The target is a DUF2116 family Zn-ribbon domain-containing protein from Hymenobacteraceae. Its site is a mostly helical surface, where hydrophobic side chains lie among arginines and a glutamate.

Target sequence: METKGKHCGHCGEPLAGRADKKFCSDQCRARSGNQRKLQDRGERAMRDINLVLRRNRQILQRFSPEGKTTLRREALSLAGFDFRYLTHLYRTQKGNTYHFCYDYGYLLLPEEKVLIVNHQAYMER

Starting binder, a nanobody: QVQLQESGGGLVQPGGSLRLSCAASGTSISDSLMGWYRQAPGKERELVASIFFFGSIKYAESVEGRFTISRDNVKNTLYLQMNSLKPEDTAMYYCRDWVTESWGQGTQVTVSS

Predicted structure:
Amino acid sequence: METKGKHCGHCGEPLAGRADKKFCSDQCRARSGNQRKLQDRGERAMRDINLVLRRNRQILQRFSPEGKTTLRREALSLAGFDFRYLTHLYRTQKGNTYHFCYDYGYLLLPEEKVLIVNHQAYMER
Amino acid sequence: QVQLQESGGGLVQPGGSLRLSCAASGTSISDSLMGWYRQAPGKERELVASIFFFGSIKYAESVEGRFTISRDNVKNTLYLQMNSLKPEDTAMYYCRDWVTESWGQGTQVTVSS
């Protein structure tokens, strides 16, 4: 059964011919497939990054139950922290940069140490 | 004051077993990243095993499958069960608390060939 108003699944141009035709050309078919692959890859990346960020936050929170804790950077690595992933930075007027995973973060210190902090109201100014 | 005291080292034949203990005071090991390091003569201190909350346990490749790290929160004591010991395991073994940056004095393990 031929349907009126059928359109190419990629470029949107009207289709003529068989009722089961979905693309106006092999080129449009390939382009549609490539776009879907890019979309699927993007969705997987977002999920994977969020899992890492959640784990990073849990690690920081566990080390810093009372708000501030100084540790060797190696301790975070051994706990499974992934330094490649963060949600945002907070830069102070003195030039210190805090790296956050949601509401917990760290500041790099000399001698391969870190200061773990939780989000404070003054950091929103 | 945090103190870590290792015990359980000694002389053992290859293939034997030892259990090391690290009694902690002045801190709770259940809330910390704890570990065992070792240092053989002429070599640098190396990580053997670590244990953290959420079951994060890590082993050096050279001991995986033979050593087991564990802890007893009631006794506030960290353990290292060492099975199938080899001459290459001969070293001074140290307990480490990463939160307090504390080390123990060490306990000697000697595996005779």

All structures and binding outcomes here are computed rather than measured. Numbering is sequential along each chain, not by an antibody scheme. Each round makes replacements in the parent, the best binder so far, and only improvements are carried forward.

## Round 1: S32F

What does S32F in CDR1 do?

Prediction: The variant is a poorer predicted binder. The binder's Ser32 has no steady target contact, and the variant cannot be placed reliably, so contacts do not explain the loss.

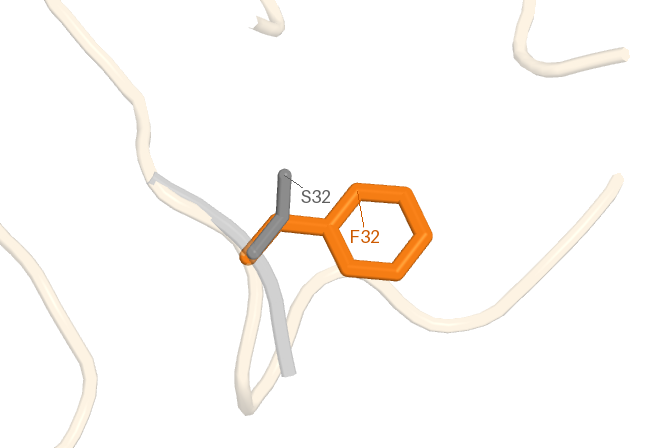
S32F, with no target residue close enough to draw; close-ups show old side chains in gray, new ones in orange and target residues in blue. In every panel, a dashed line is a polar contact in that particular model; only those that persist from model to model count as bonds in the text.

## Round 2: F53L

How does F53L in CDR2 fare?

Prediction: It is expected to reduce affinity. The binder's Phe53 rests against target Arg62. A flat ring may cover an arginine better than branched leucine can.

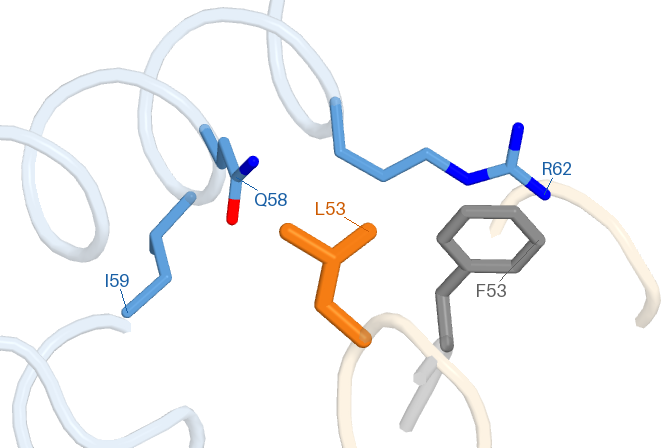
F53L overlaid on the parent's pose, with target Gln58, Ile59 and Arg62.

## Round 3: D31E, F53T, V99I

What follows from D31E, F53T and V99I together?

Prediction: The modelled interaction gets weaker. In the parent, Asp31 forms a salt bridge with target Arg62, Phe53 lies against that arginine, and Val99 meets target Phe63. Losing the ring is the largest chemical change, but the two lengthened side chains could also contribute.

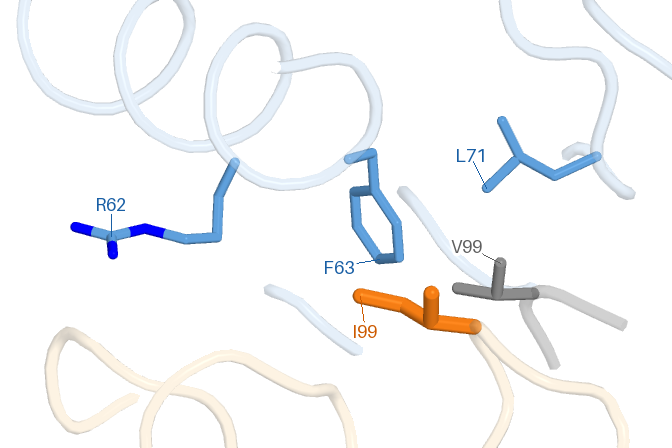
V99I with target Arg62, Phe63 and Leu71.

## Round 4: S30K, F52I, V99L

What is the effect of S30K, F52I and V99L?

Prediction: Predicted affinity decreases. The binder's Phe52 spans target Ile59, Arg62, Phe63 and Ala79, while its Ser30 makes a backbone hydrogen bond to that arginine. Lysine may be repelled there, and isoleucine and leucine may disturb packing around target Phe63, but these effects cannot be separated.

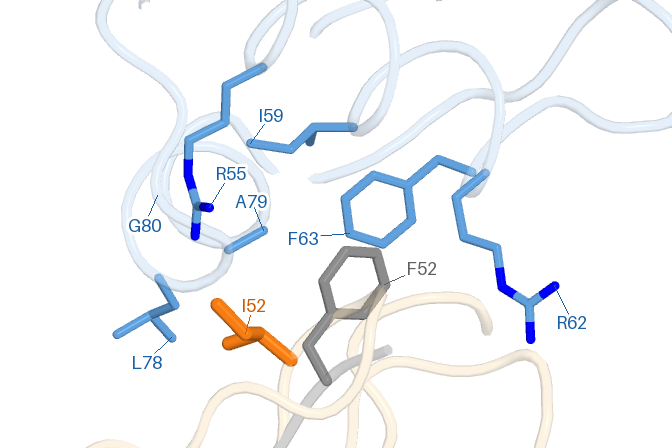
F52I overlaid on the parent's pose, with target Ile59, Arg62, Phe63 and Ala79.

## Round 5: S30N, D31W, K58N

How does the parent respond to S30N, D31W and K58N?

Prediction: It becomes a poorer predicted binder. Its Ser30 and Asp31 engage target Arg62, and its Lys58 leans on target Leu78. Tryptophan cannot keep aspartate's salt bridge and asparagine lacks lysine's reach, either of which could matter.

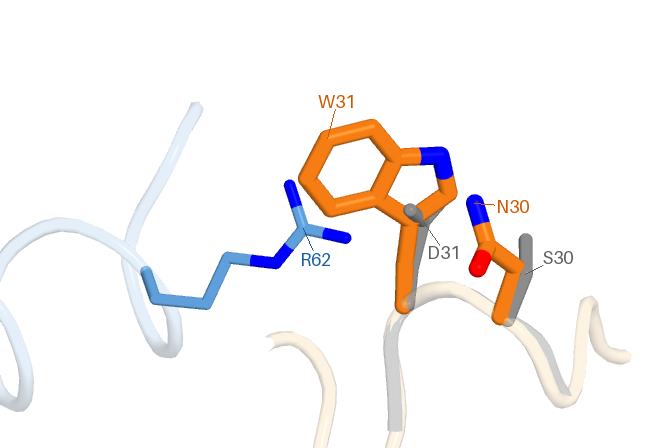
D31W and S30N overlaid on the parent's pose, with target Arg62.

## Round 6: I29S

What does I29S in CDR1 do?

Prediction: Predicted affinity increases, and this variant becomes the parent. Neither side chain contacts the target steadily, so the effect is probably indirect, perhaps through loop shape. The binder's Ser32 now reaches target Phe63, while its Ser30 loses the hydrogen bond to target Arg62 and its Trp98 leaves target Glu74.

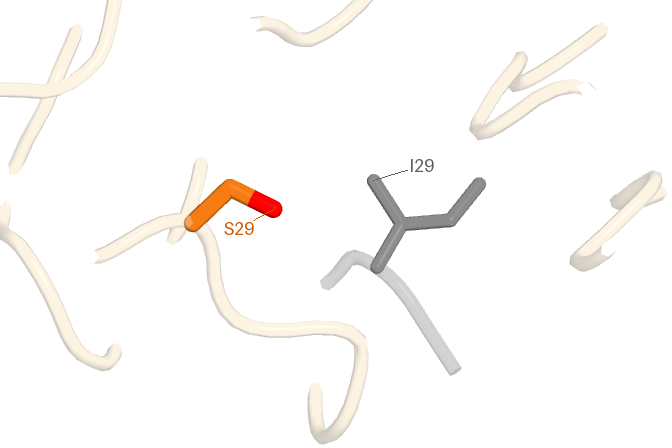
I29S with the old binder overlaid on the new pose and no target residue close enough to draw.

## Round 7: L33P, W98K

What happens with L33P and W98K?

Prediction: The modelled interaction gets much weaker. The binder's Leu33 and Trp98 both cover target Ala75 and Leu78, and Leu33 also reaches target Phe63. Proline may distort CDR1, while lysine would bring charge to a nonpolar patch.

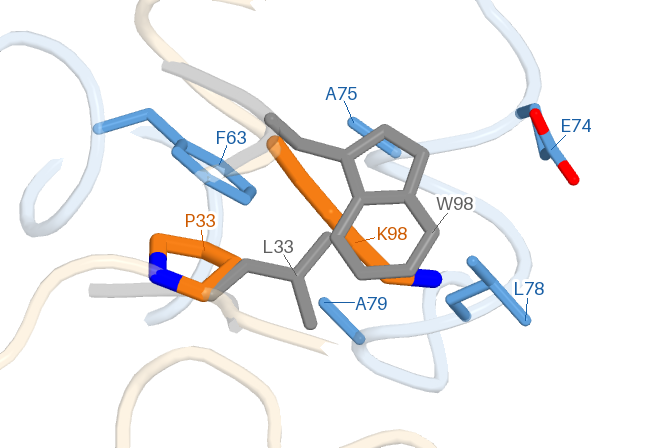
L33P and W98K overlaid on the parent's pose, with target Phe63, Ala75 and Leu78.

## Round 8: L33M, S56R

How do L33M and S56R fare together?

Prediction: They are expected to reduce affinity sharply. The binder's Ser56 hydrogen-bonds to target Arg55 and the backbone of target Ala79. Arginine there may be too bulky and repel Arg55, and flexible methionine may fit the hydrophobic patch less well than the binder's Leu33.

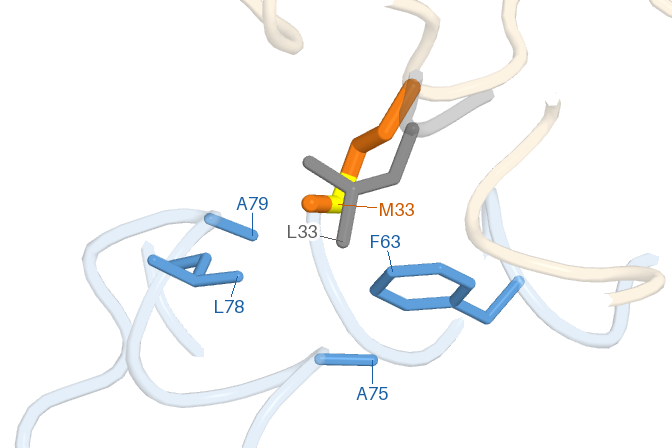
L33M with target Phe63, Ala75, Leu78 and Ala79.

## Round 9: M34I

What comes of M34I in CDR1?

Prediction: The result is a far poorer predicted binder. The parent's Met34 has no steady target contact, so contacts offer no explanation. A β-branched side chain might unsettle the loop as it sits in this parent.

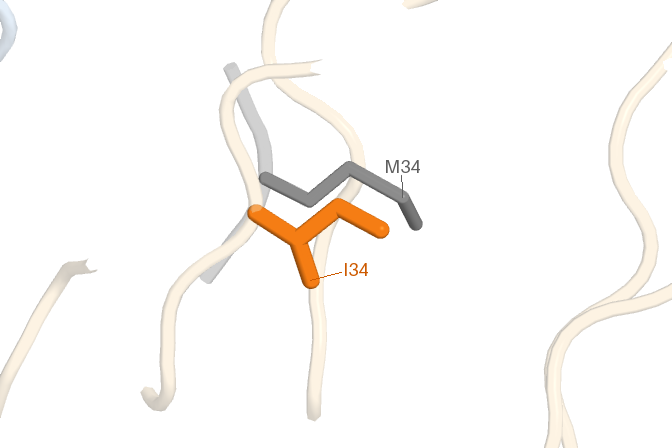
M34I, with no target residue close enough to draw.

## Round 10: F54T, S56L, E101W

What do F54T, S56L and E101W do?

Prediction: Predicted affinity decreases steeply. The parent's Phe54 lies on target Gln58 and Ile59, its Ser56 hydrogen-bonds to target Arg55, and its Glu101 forms a salt bridge with target Arg72. Ring, hydroxyl and charge all go at once, so none can be singled out.

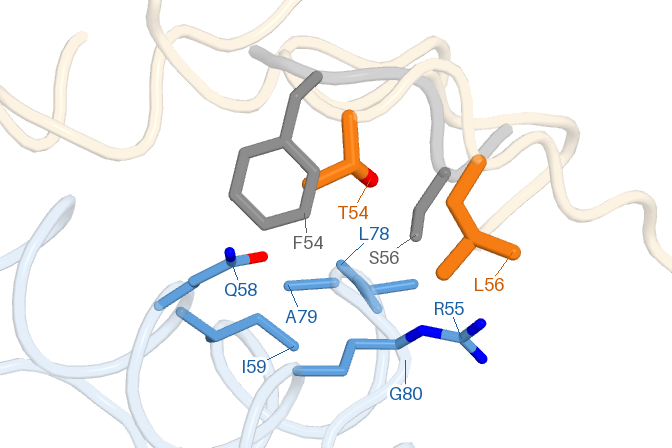
S56L and F54T with target Arg55, Gln58, Ile59 and Ala79.

## Round 11: F52D

What is the effect of F52D in CDR2?

Prediction: Predicted affinity is about unchanged, so the parent stays. Of the ring's four target partners, aspartate keeps only Ala79. The pose shifts: binder Phe53 gains target Phe63 and Ala79, and binder Leu33 also gains Ala79. This may offset the missing ring and the lost links from binder Asp31, Ser32 and Ser56 to target Arg62, Phe63 and Arg55, respectively.

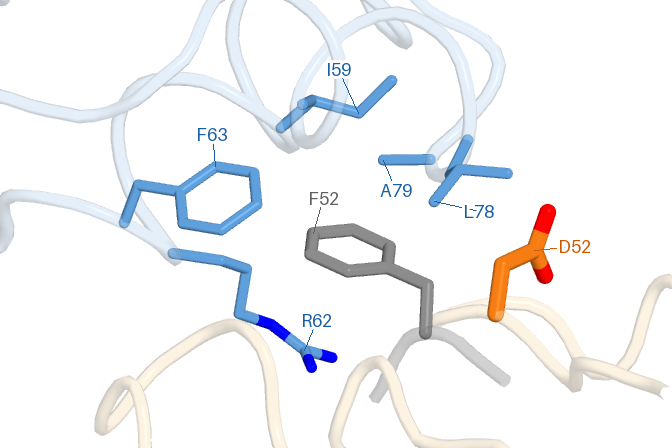
F52D with target Ile59, Arg62, Phe63 and Ala79.

## Round 12: W98A

How does W98A in CDR3 fare?

Prediction: The modelled interaction gets far weaker. The binder's Trp98 covers target Ala75 and Leu78. The parent's pose probably depends on that broad ring, which a methyl group cannot replace.

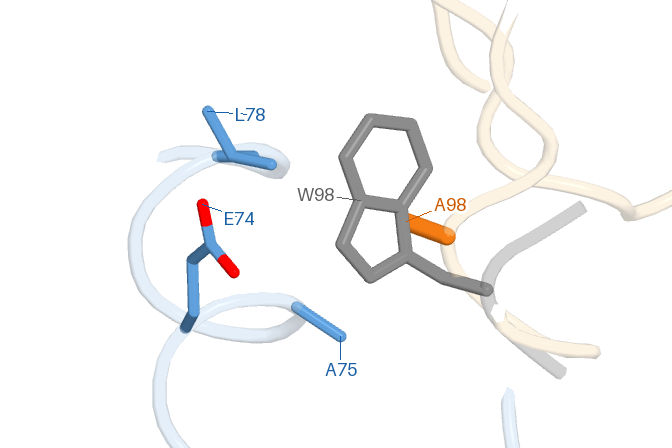
W98A with target Glu74, Ala75 and Leu78.

## Round 13: F54Y, E101G

What follows from F54Y and E101G?

Prediction: The pair makes a much poorer predicted binder. Glycine cannot keep the salt bridge to target Arg72, and tyrosine adds a hydroxyl to the ring that meets target Gln58 and Ile59. Loss of binder Glu101 is shared with round 10, which is suggestive but does not isolate it.

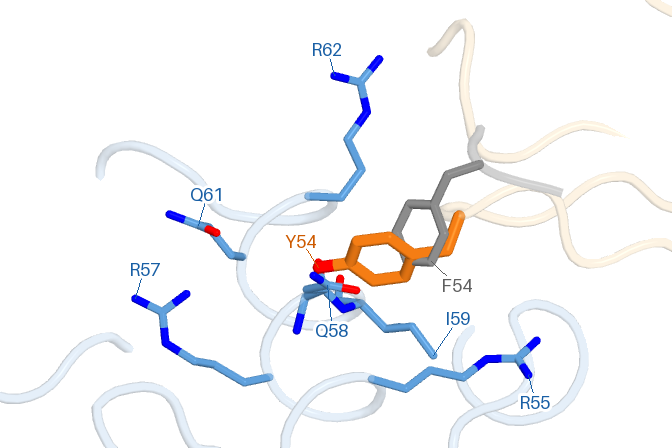
F54Y overlaid on the parent's pose, with target Arg55, Gln58 and Ile59.

## Round 14: F52Y

What does F52Y do?

Prediction: This replacement is expected to reduce affinity. The binder's Phe52 sits among target Ile59, Arg62, Phe63 and Ala79. An added hydroxyl may fit badly there without prompting the rearrangement seen with aspartate, though the variant's pose is uncertain.

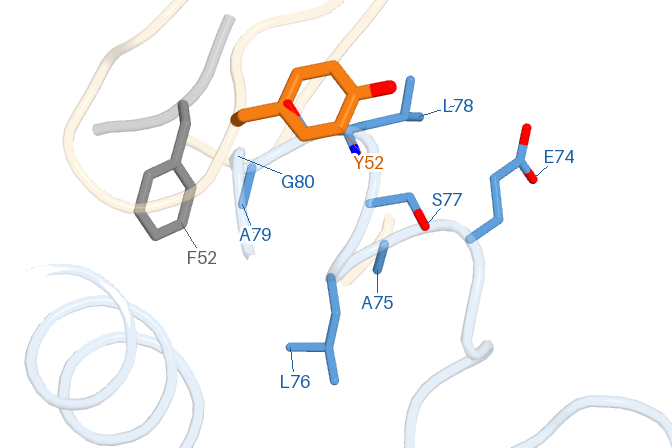
F52Y overlaid on the parent's pose, with target Leu78, Ala79 and Gly80.

## Round 15: S32F, F52D, W98A

What happens with S32F, F52D and W98A?

Prediction: The variant is a better predicted binder and becomes the parent. The pose shifts, with binder Asp52 against target Ala79 and Gly80. Binder Phe53 gains packing with target Phe63 and a backbone-to-backbone hydrogen bond with target Ala79.

The binder's Ala98 only grazes target Ala75 and Leu78, and its Phe32 has no steady contact where serine met target Phe63. Binder Leu33 also leaves Phe63, and binder Tyr37 and Ser56 lose hydrogen bonds to target Glu74 and Arg55. Singly, these replacements are neutral or harmful, so the gain belongs to the combination. Perhaps the shifted pose no longer needs tryptophan.

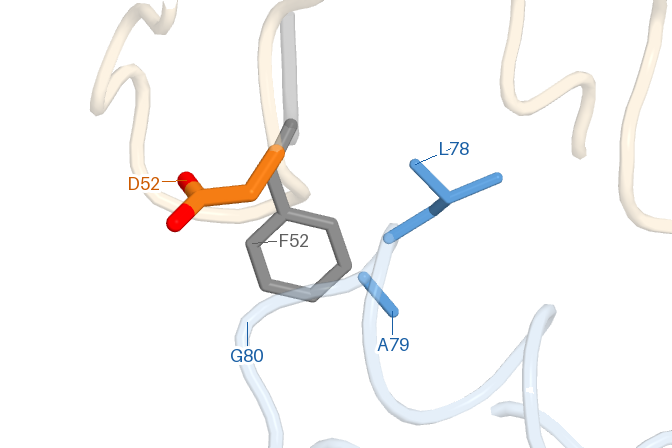
F52D with the old binder overlaid on the new pose, beside target Leu78, Ala79 and Gly80.

## Round 16: M34I, I57P

How do M34I and I57P fare together?

Prediction: The modelled interaction gets stronger, and both are kept. Unlike methionine, binder Ile34 packs against target Leu78 and Ala79, which binder Leu33 gives up. Binder Phe32 gains target Phe63, and binder Phe53 adds a backbone hydrogen bond to target Arg62, while binder Arg96 loses a salt bridge to target Glu74.

The shifted pose may explain the contrast with round 9. However, binder position 57, without steady contact before or after, might also help by stiffening CDR2 as proline.

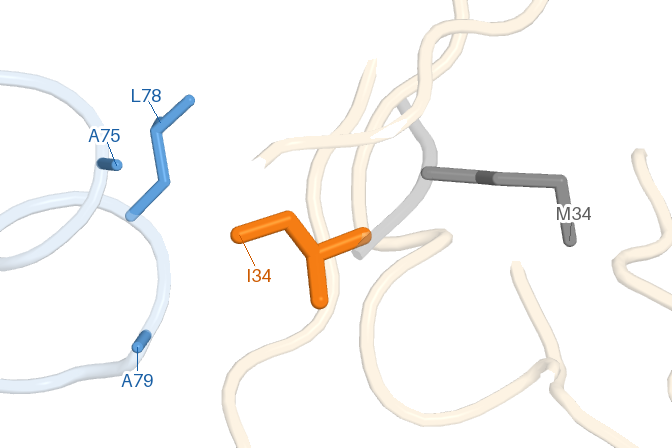
M34I with target Ala75, Leu78 and Ala79.

## Round 17: D31K, D52H, F53Q

What do D31K, D52H and F53Q do?

Prediction: Predicted affinity decreases greatly. The parent's Phe53 spans target Ile59, Arg62, Phe63 and Ala79, a surface that polar glutamine probably suits poorly. Lysine also brings positive charge where binder Asp31 brushes target Arg62, and histidine may crowd target Ala79 and Gly80.

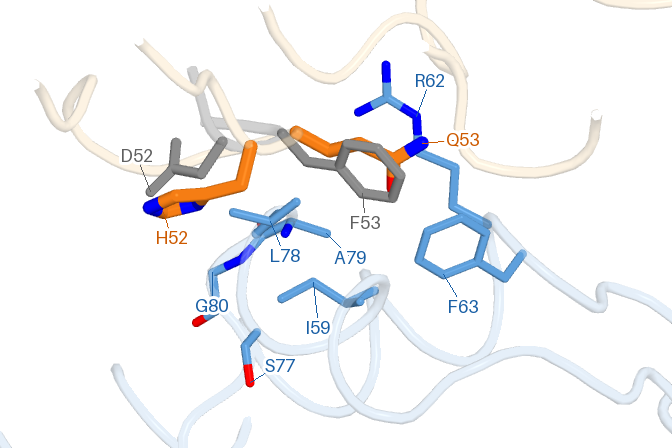
F53Q and D52H overlaid on the parent's pose, with target Ile59, Arg62, Phe63, Ala79 and Gly80.

## The resulting design

The best design comes from round 16 and carries I29S, S32F, M34I, F52D, I57P and W98A. It is a far better predicted binder than the start, with a confidently modelled interface.

Final sequence: QVQLQESGGGLVQPGGSLRLSCAASGTSSSDFLIGWYRQAPGKERELVASIDFFGSPKYAESVEGRFTISRDNVKNTLYLQMNSLKPEDTAMYYCRDAVTESWGQGTQVTVSS

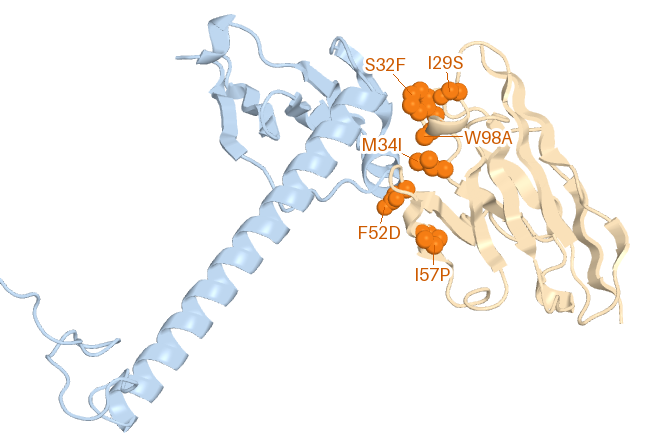
The final complex, with the target pale blue, the binder pale orange and side chains that differ from the start as orange spheres.

The predictions favor an aromatic ring over target Ile59, Arg62, Phe63 and Ala79. Binder Phe53 supplies it, along with two backbone hydrogen bonds. Beside it, the binder's small Asp52 fits against target Ala79 and Gly80, and its Phe54 covers target Arg55, Gln58 and Ile59. Hydrophobic binder residues extend the patch, with Phe32 and Val99 on target Phe63, and Ile34 on target Leu78 and Ala79. The binder's acidic Glu101 pairs with target Arg72.

The predictions disfavor losing the ring at binder position 53. On the evidence of combined replacements only, they also disfavor removing the acid at 101 or placing positive charge near the target's arginines. Preferences at binder positions 32, 34, 52 and 98 depend on the rest of the design, so those side chains are best judged together, in the pose they produce.